Side-chain choices for a minibinder against an ArsR-type protein

A binder for this site on an HTH ArsR-type domain-containing protein has to cover exposed phenylalanines and prolines while accommodating the arginines, glutamates and strand backbone around them. The oily groups are best shielded from water, whereas the polar ones are costly to bury without a partner.

Target sequence: MSTARSTARDFRKRQQNWTLRGVGEIVRIGTPEQFEAPAHPLRQRLLFVLGREPATTSGLAVALMAAKESIGHHLKVLRAAGLVRVVETGQVRGGTEQHYQRTFRRTAFAAPEAEHTSAMFGAVAEEVVQDPTAMVTLRHLRLTPDAAGELGQALRALIADAAGAGGAGGDESVHGVLVTVYRQS

Starting design, a 92-residue minibinder: SREERDLKFLRNVKNFFKALKKVAEWTRELDPSEDMEELLELLTEVIRIVDRMIDDLREGERPNYRKKIPKLEDAWNFYIDVMERAYDRLLR

Predicted structure:
Amino acid sequence: MSTARSTARDFRKRQQNWTLRGVGEIVRIGTPEQFEAPAHPLRQRLLFVLGREPATTSGLAVALMAAKESIGHHLKVLRAAGLVRVVETGQVRGGTEQHYQRTFRRTAFAAPEAEHTSAMFGAVAEEVVQDPTAMVTLRHLRLTPDAAGELGQALRALIADAAGAGGAGGDESVHGVLVTVYRQS
Amino acid sequence: SREERDLKFLRNVKNFFKALKKVAEWTRELDPSEDMEELLELLTEVIRIVDRMIDDLREGERPNYRKKIPKLEDAWNFYIDVMERAYDRLLR
Repeated sequence: MSTARSTARDFRKRQQNWTLRGVGEIVRIGTPEQFEAPAHPLRQRLLFVLGREPATTSGLAVALMAAKESIGHHLKVLRAAGLVRVVETGQVRGGTEQHYQRTFRRTAFAAPEAEHTSAMFGAVAEEVVQDPTAMVTLRHLRLTPDAAGELGQALRALIADAAGAGGAGGDESVHGVLVTVYRQS
Repeated sequence: SREERDLKFLRNVKNFFKALKKVAEWTRELDPSEDMEELLELLTEVIRIVDRMIDDLREGERPNYRKKIPKLEDAWNFYIDVMERAYDRLLR
């Protein structure tokens, strides 16, 4: 009893650290492989357990009451589709096992290229016109391809830093941030 | 070929939601809840929405992706929320 409760508390502390730092990304699902990977009962169960906390193959086999070999196979399918990743190689008694983590908190569909992008911009525009405090800027810059790439990477980094700075202040609200760097034709 | 790509996308989406519905039905047998019943109703409606989009394409019309895709994404994200709560209870 007390050993099980102590383990549960340690487990939740590790979960909180990893979940807060490693999950929060939107995954776009559009290829046949990406649709097929989550379309299986056991793989769905794996995604749910891994969404709460990173886990080893052994831990998942126990949690799901499934053969470790089967878990390993399904994790490879999910990893190939980008739905899980390896985030830590912890040393455990009797061997080294990797920890797997779900890569996403929310999902989006990669609709046919132009239609999906247009739908996203349209939805954002509707929200933006309802918010008089929204910051909207459009600039046309003369950039080399390398400079445009560097600008895009810097913007990605800035947004990632802002997403990691979220706290439990109680006055937080969801903000939409849309940034695009594109070549005008 | 654009119609061909759209049909492939929509059929993949339909098969995906059908798989989610099967997983939710199985999970309901282990952990029934009001949230689970709401989810199953939503997944049924989402599959009907995708079928109507497929029918539109076959009739030569463009589906209203702007209005429909956010509904599909909301359904998937609601599925994640409900199923994570269900698995949290089952793993206690």

All structures and binding effects described here were computed, and none was measured.

In the starting model, the binder's first helix lay across the target's Phe35, Pro38 and Pro41. Its third helix ran from the target strand bearing Phe109 to the target helix bearing Phe48 and Arg52. Each step edited the best design so far, called the reference, and was compared with it.

The first step changed the binder's Asn77 to Gly. This third-helix asparagine rested against the target's Arg106 and hydrogen-bonded to the backbone of Thr107. The edit was predicted to be tolerated, without benefit, so the starting design remained the reference. Gly77 lost both contacts and only grazed the target's Gln15 and Trp18, which suggested that the asparagine's hydrogen bond was dispensable.

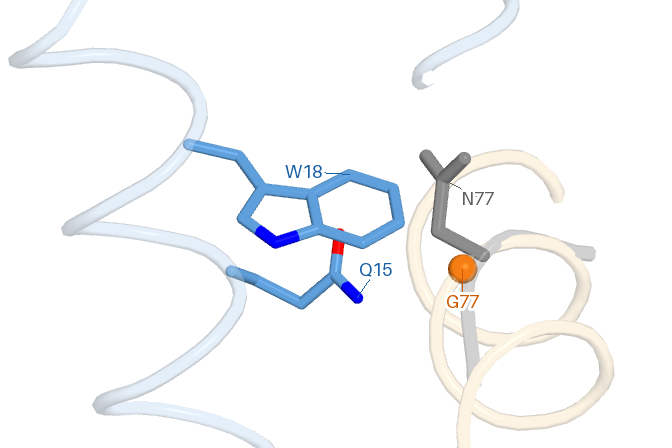
Asn77 to Gly near target Gln15 and Trp18, with the old binder overlaid on the new pose, the old side chain gray, the new residue orange and target residues blue. These views use one predicted model apiece and draw its polar contacts as dashes; the text goes by what most predictions agree on, which may be fewer bonds.

Next came Glu73 to Asn together with Asn77 to Tyr. The binder's Glu73, a helical turn from Asn77, lay against the target's Ala108 and Phe109 and hydrogen-bonded to the Phe109 backbone. The pair was expected to hurt severely and was dropped. The binder could no longer be placed reliably on the target. Since glycine had been tolerated at position 77, losing the asparagine was an unlikely sole cause. Shortening residue 73, crowding the strand with tyrosine, or both could have been responsible.

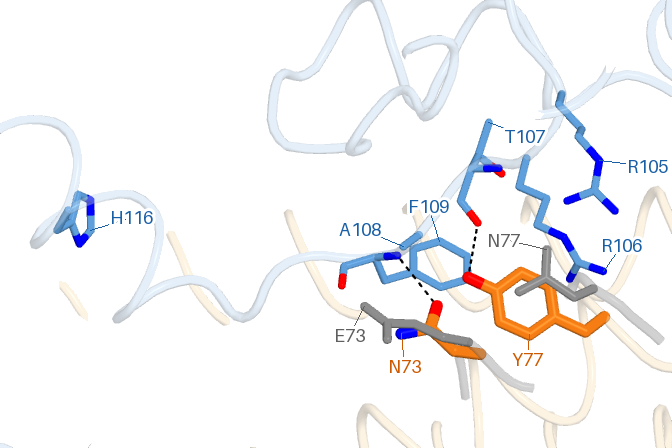
Glu73 to Asn and Asn77 to Tyr, with target Arg105 through Phe109 and His116.

The binder's Met83, which leaned on the target's Phe48 from the third helix, was changed to His. The modelled interface neither improved nor deteriorated, and the reference stood. Histidine met the same ring, apparently covering it about as well as methionine had.

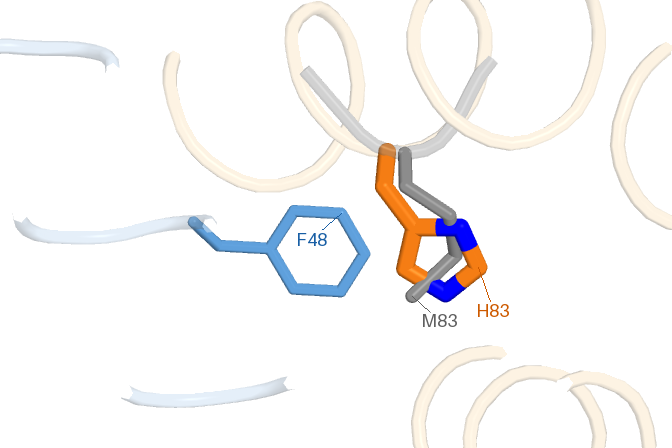
Met83 to His beside target Phe48, with the old binder overlaid on the new pose.

A turn away, Tyr79 to Phe removed the hydroxyl from a binder residue that hydrogen-bonded to the target's Gln44 and touched Phe48. By the model, the variant was about as likely to bind, and it was not kept. Phe79 sat against both target residues without the hydrogen bond, so the hydroxyl probably contributed little.

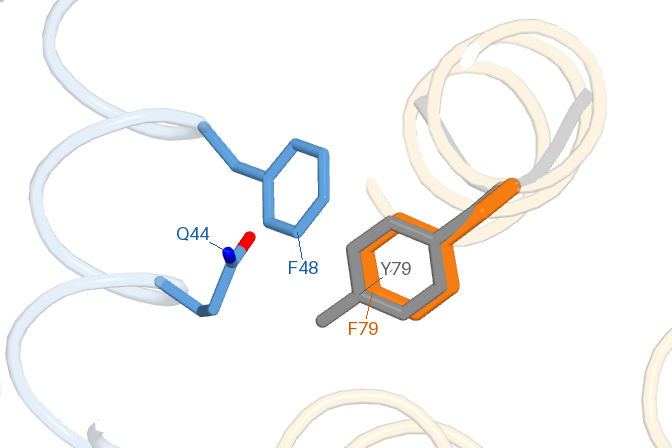
Tyr79 to Phe beside target Gln44 and Phe48.

Glu84 to Asp shortened a third-helix side chain that formed a salt bridge with the target's Arg102. This edit was expected to help, and the variant became the reference. Asp84 paired with the target's Arg105 as well as Arg102, and the binder's Asn77 gained a further hydrogen bond to target Thr107. The shorter acid may have positioned its charge better while giving up less freedom of motion on binding.

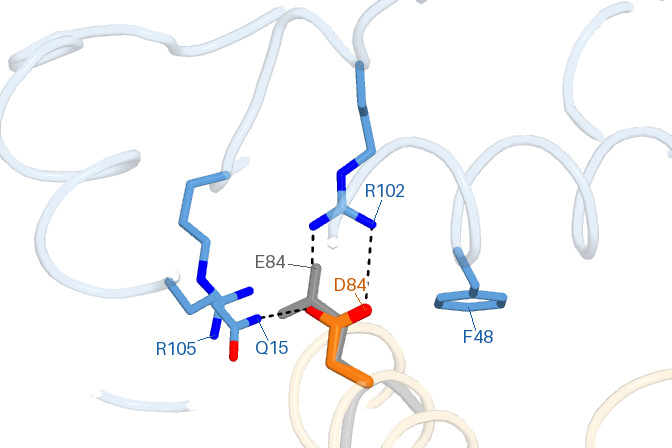
Glu84 to Asp among target Gln15, Phe48, Arg102 and Arg105, with the old binder overlaid on the new pose.

The following step combined Leu72 to Ile with Asp81 to Phe, both on the third helix. Leu72 touched the target's Phe109, while Asp81 had no consistent partner. The result was expected to be a weaker binder and was set aside. Ile72 still met Phe109, but Phe81 reached the target's Phe11 and Arg14, and the binder shifted. Its Asp6 came near the like-charged target Glu113, and its Asn77 lost the added hydrogen bond. The new ring may have drawn the binder out of a better position, though neither edit was tested alone.

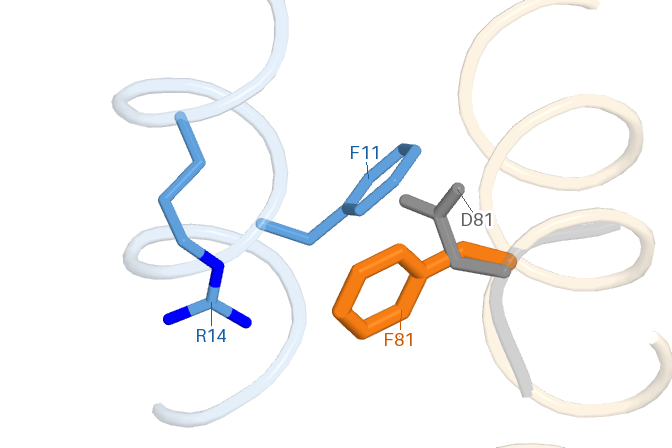
Asp81 to Phe near target Phe11 and Arg14, with the old binder overlaid on the new pose.

Asp88 to Glu lengthened an acid late in the third helix that, in this reference, only brushed the target's Arg52. Predicted binding stayed level, so aspartate was retained. Glu88 formed a salt bridge with Arg52, and the binder's placement changed. Such a bridge can yield little overall, plausibly because water already stabilizes both charges.

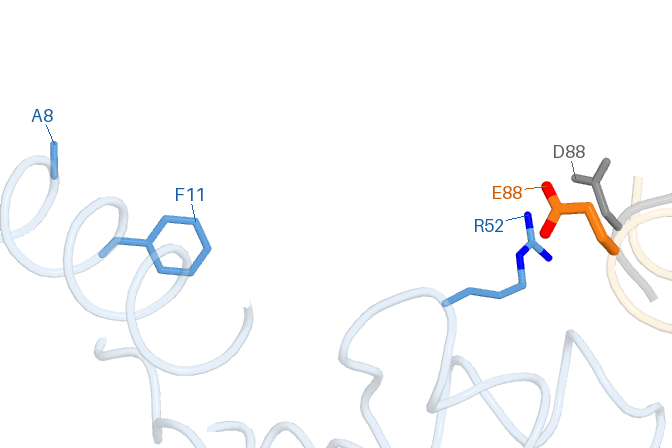
Asp88 to Glu with target Ala8, Phe11 and Arg52.

On the first helix, Lys8 to His replaced a side chain lying against the target's Pro32. The edit was predicted to be neutral and was not carried forward. Histidine kept the contact, suggesting that either a ring or lysine's hydrocarbon stem could cover the proline.

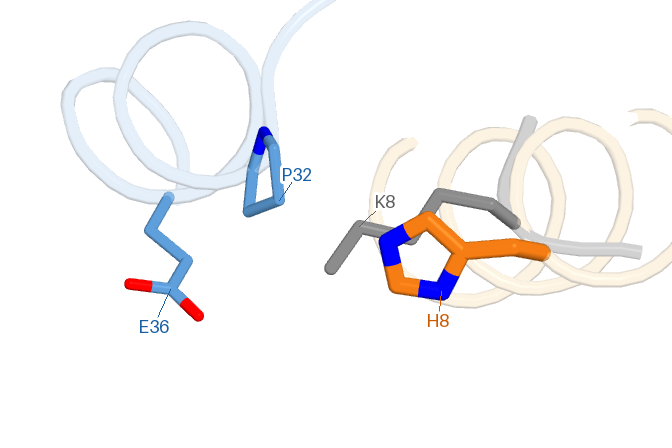
Lys8 to His near target Pro32 and Glu36.

Ala19 to Thr and Leu91 to Phe were then made together. Ala19, on the first helix, touched the target's Ala39, and Leu91, at the end of the third, touched its Arg52. The modelled interface improved greatly, and both edits entered the reference. Thr19 spanned the target's Ala39, His40 and Pro41, while Phe91 covered Val49 as well as Arg52. The binder's Asp84 and Tyr87 also gained contact with target Phe48 and Val49, respectively. Both larger side chains plausibly filled spare room, but the credit could not be divided between them.

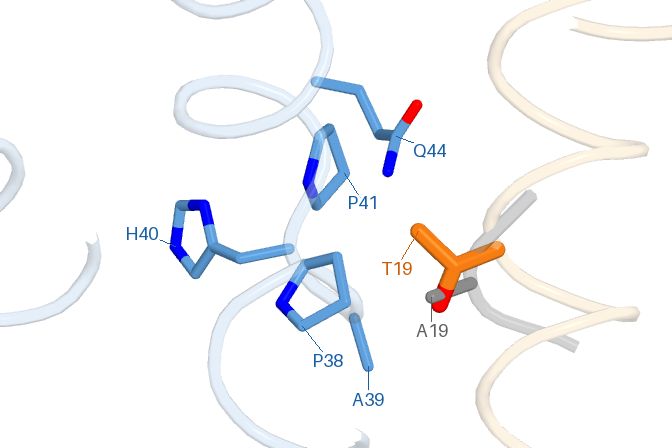
Ala19 to Thr beside target Pro38, Ala39, His40, Pro41 and Gln44.

Another step paired Arg2 to Asn with Leu72 to Val. The binder's Arg2 formed a salt bridge with the target's Glu113, and its Leu72 rested on target Phe109. Together the edits were expected neither to help nor to hurt, leaving the reference unchanged. Asn2 lay against the target's His116 and hydrogen-bonded to it, and Val72 still reached Phe109. One polar contact may have replaced another while the smaller hydrophobic residue sufficed.

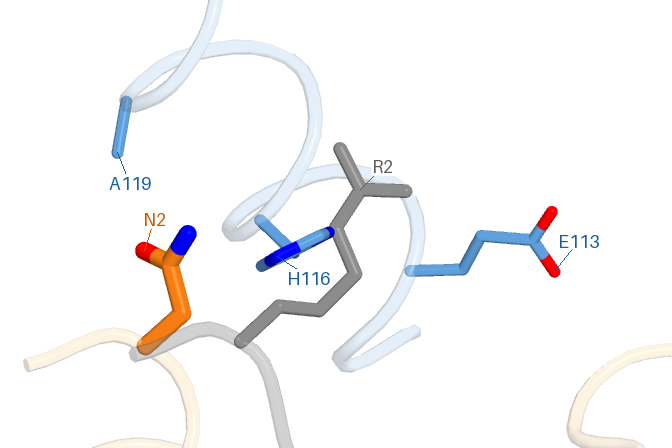
Arg2 to Asn near target Glu113, His116 and Ala119.

Asn12 to Ala removed a first-helix amide that only skimmed the target's Pro32, Phe35 and Glu36. The edit was predicted to be advantageous and joined the reference. Ala12 settled against Pro32, the binder's Lys8 gained a salt bridge with target Glu33, and its Trp76 reached target Phe35. Alanine favors helices and has no polar side-chain group to strip of water, which may have allowed a closer fit to this oily patch.

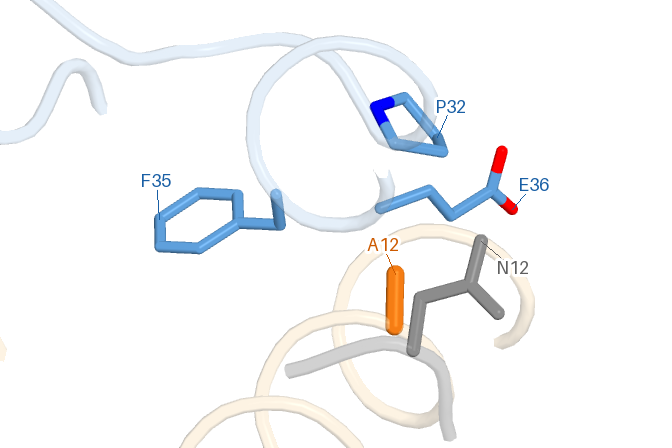
Asn12 to Ala beside target Pro32, Phe35 and Glu36.

Val23 to Leu was tried alongside Tyr87 to Leu. Val23, on the first helix, contacted the target's Pro41 and Gln44, and Tyr87, on the third, covered its Phe48 and Val49. By the model, this variant was less likely to bind, and it was discarded. Leu23 kept valine's partners, but Leu87 missed Val49. Other contacts lapsed too, including that between the binder's Trp76 and target Phe35. Losing the broad aromatic ring was a plausible cause, although extra bulk at position 23 could also have disturbed the fit.

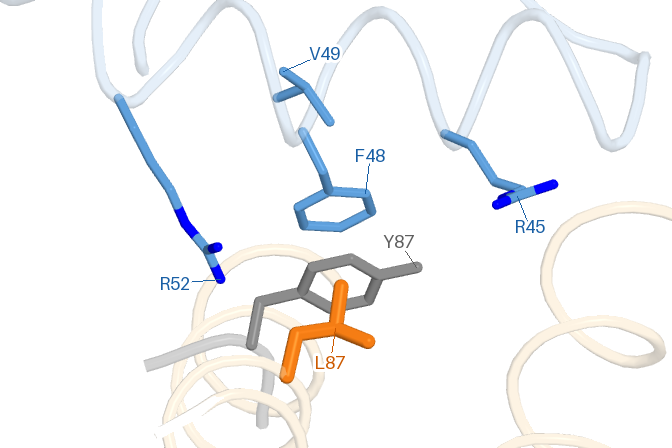
Tyr87 to Leu among target Arg45, Phe48, Val49 and Arg52.

Arg5 to Glu reversed a first-helix charge in glancing contact with the target's Pro112, Glu113 and His116. The prediction hardly moved, and arginine stayed. Glu5 found no lasting partner, so the position was probably too peripheral for its charge to matter.

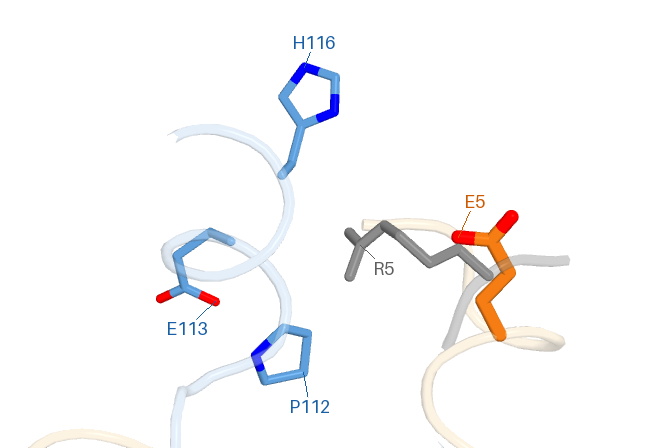
Arg5 to Glu near target Pro112, Glu113 and His116.

Lys8 to His then came up again, now that the binder's lysine both touched the target's Pro32 and paired with its Glu33. The edit was again predicted to be tolerated and was not adopted. His8 kept only the proline contact, which the binder's Phe9 now shared. The salt bridge was presumably worth little, or the added packing offset its loss.

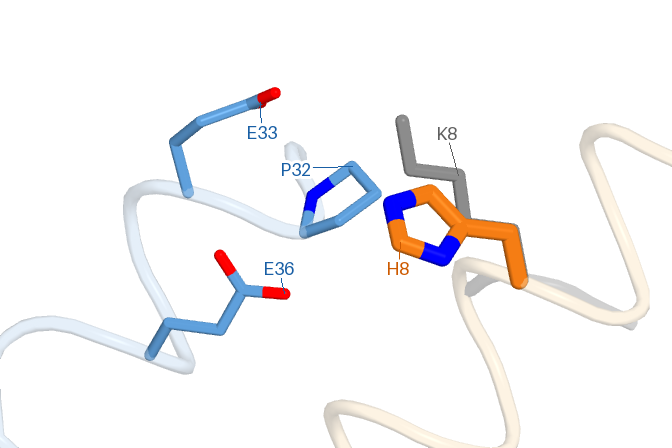
Lys8 to His with target Pro32, Glu33 and Glu36.

Arg2 to Ser and Phe16 to Lys were combined on the first helix. Arg2 had no stable partner in this reference, whereas Phe16 sat against the target's Phe35, Pro38 and Ala39. The modelled interface deteriorated, and neither edit was kept. Ser2 remained free of the target, and Lys16 touched Phe35 and Pro38 but lost Ala39. Putting a charge in place of a ring on a nonpolar patch seemed the likelier cause, though this step did not isolate it.

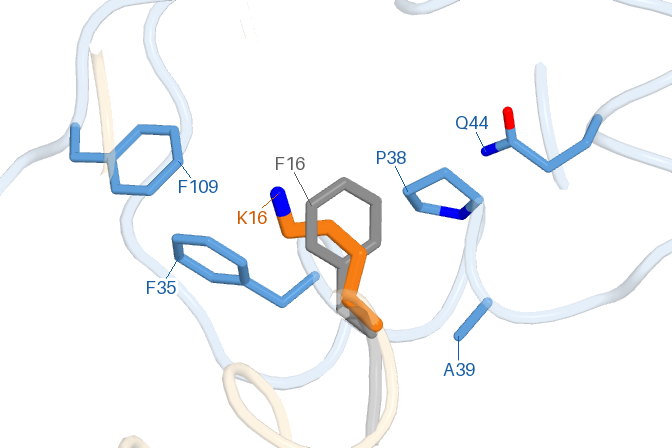
Phe16 to Lys among target Phe35, Pro38, Ala39, Gln44 and Phe109.

Phe91 to Tyr added a hydroxyl to the binder ring that now rested on the target's Arg52. The variant was expected to be neither a stronger nor a weaker binder, so phenylalanine remained. Tyr91 made the same contact, suggesting that either ring served.

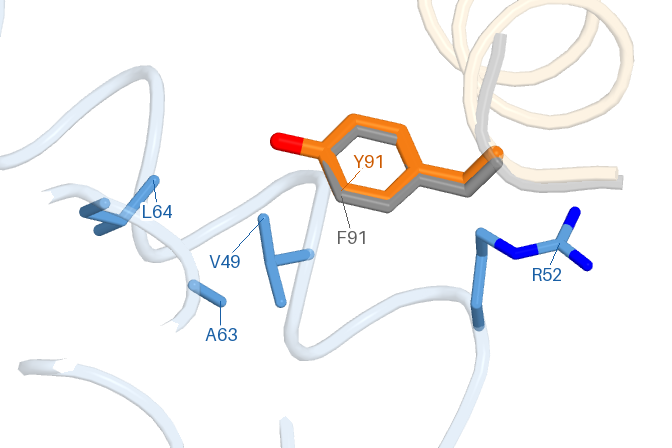
Phe91 to Tyr with target Val49, Arg52, Ala63 and Leu64.

Arg2 to Glu reversed the charge at the binder's tip, where arginine had no persistent contact with the target. No real change in binding was predicted, and the reference held. Glu2 was likewise unengaged, as would fit a position left mostly in water.

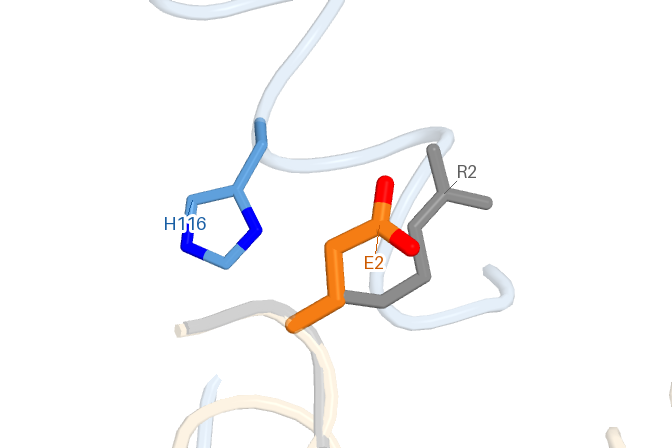
Arg2 to Glu near target His116.

The best design overall carried Asn12 to Ala, Ala19 to Thr, Glu84 to Asp and Leu91 to Phe. It was expected to be a far stronger binder than the starting design, and its interface was modelled with confidence.

Its sequence: SREERDLKFLRAVKNFFKTLKKVAEWTRELDPSEDMEELLELLTEVIRIVDRMIDDLREGERPNYRKKIPKLEDAWNFYIDVMDRAYDRLFR

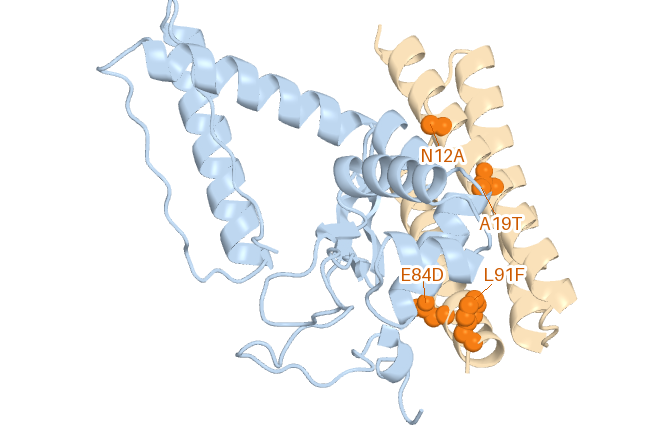
The whole final complex, with the target pale blue, the binder pale orange and side chains that differ from the start as orange spheres.

Against this target, the predictions favored broad nonpolar coverage from two helices. On the first, the binder's Phe9, Val13 and Phe16 covered the target's Phe35, with a small alanine preferred at position 12. On the third, the binder's Leu72 and Trp76 met target Phe109, while its Tyr79, Met83 and Tyr87 surrounded target Phe48. Of these, Phe9, Val13 and Trp76 were never edited, so their roles rested on modelled contacts alone. Threonine at binder position 19 and an aromatic ring at 91 were favored as a pair. Among polar residues, the clearest preference was for a short acid at 84, facing the target's Arg102, whereas charge at binder positions 2, 5 and 8 mattered little.

The changes to avoid all came from paired edits, so their individual costs remained uncertain. The predictions disfavored designs with a charge at binder position 16, a bulky ring at 81, or leucine at both 23 and 87. Above all, they favored keeping the binder's Glu73 against the target's strand backbone over shortening it while placing a large ring at 77.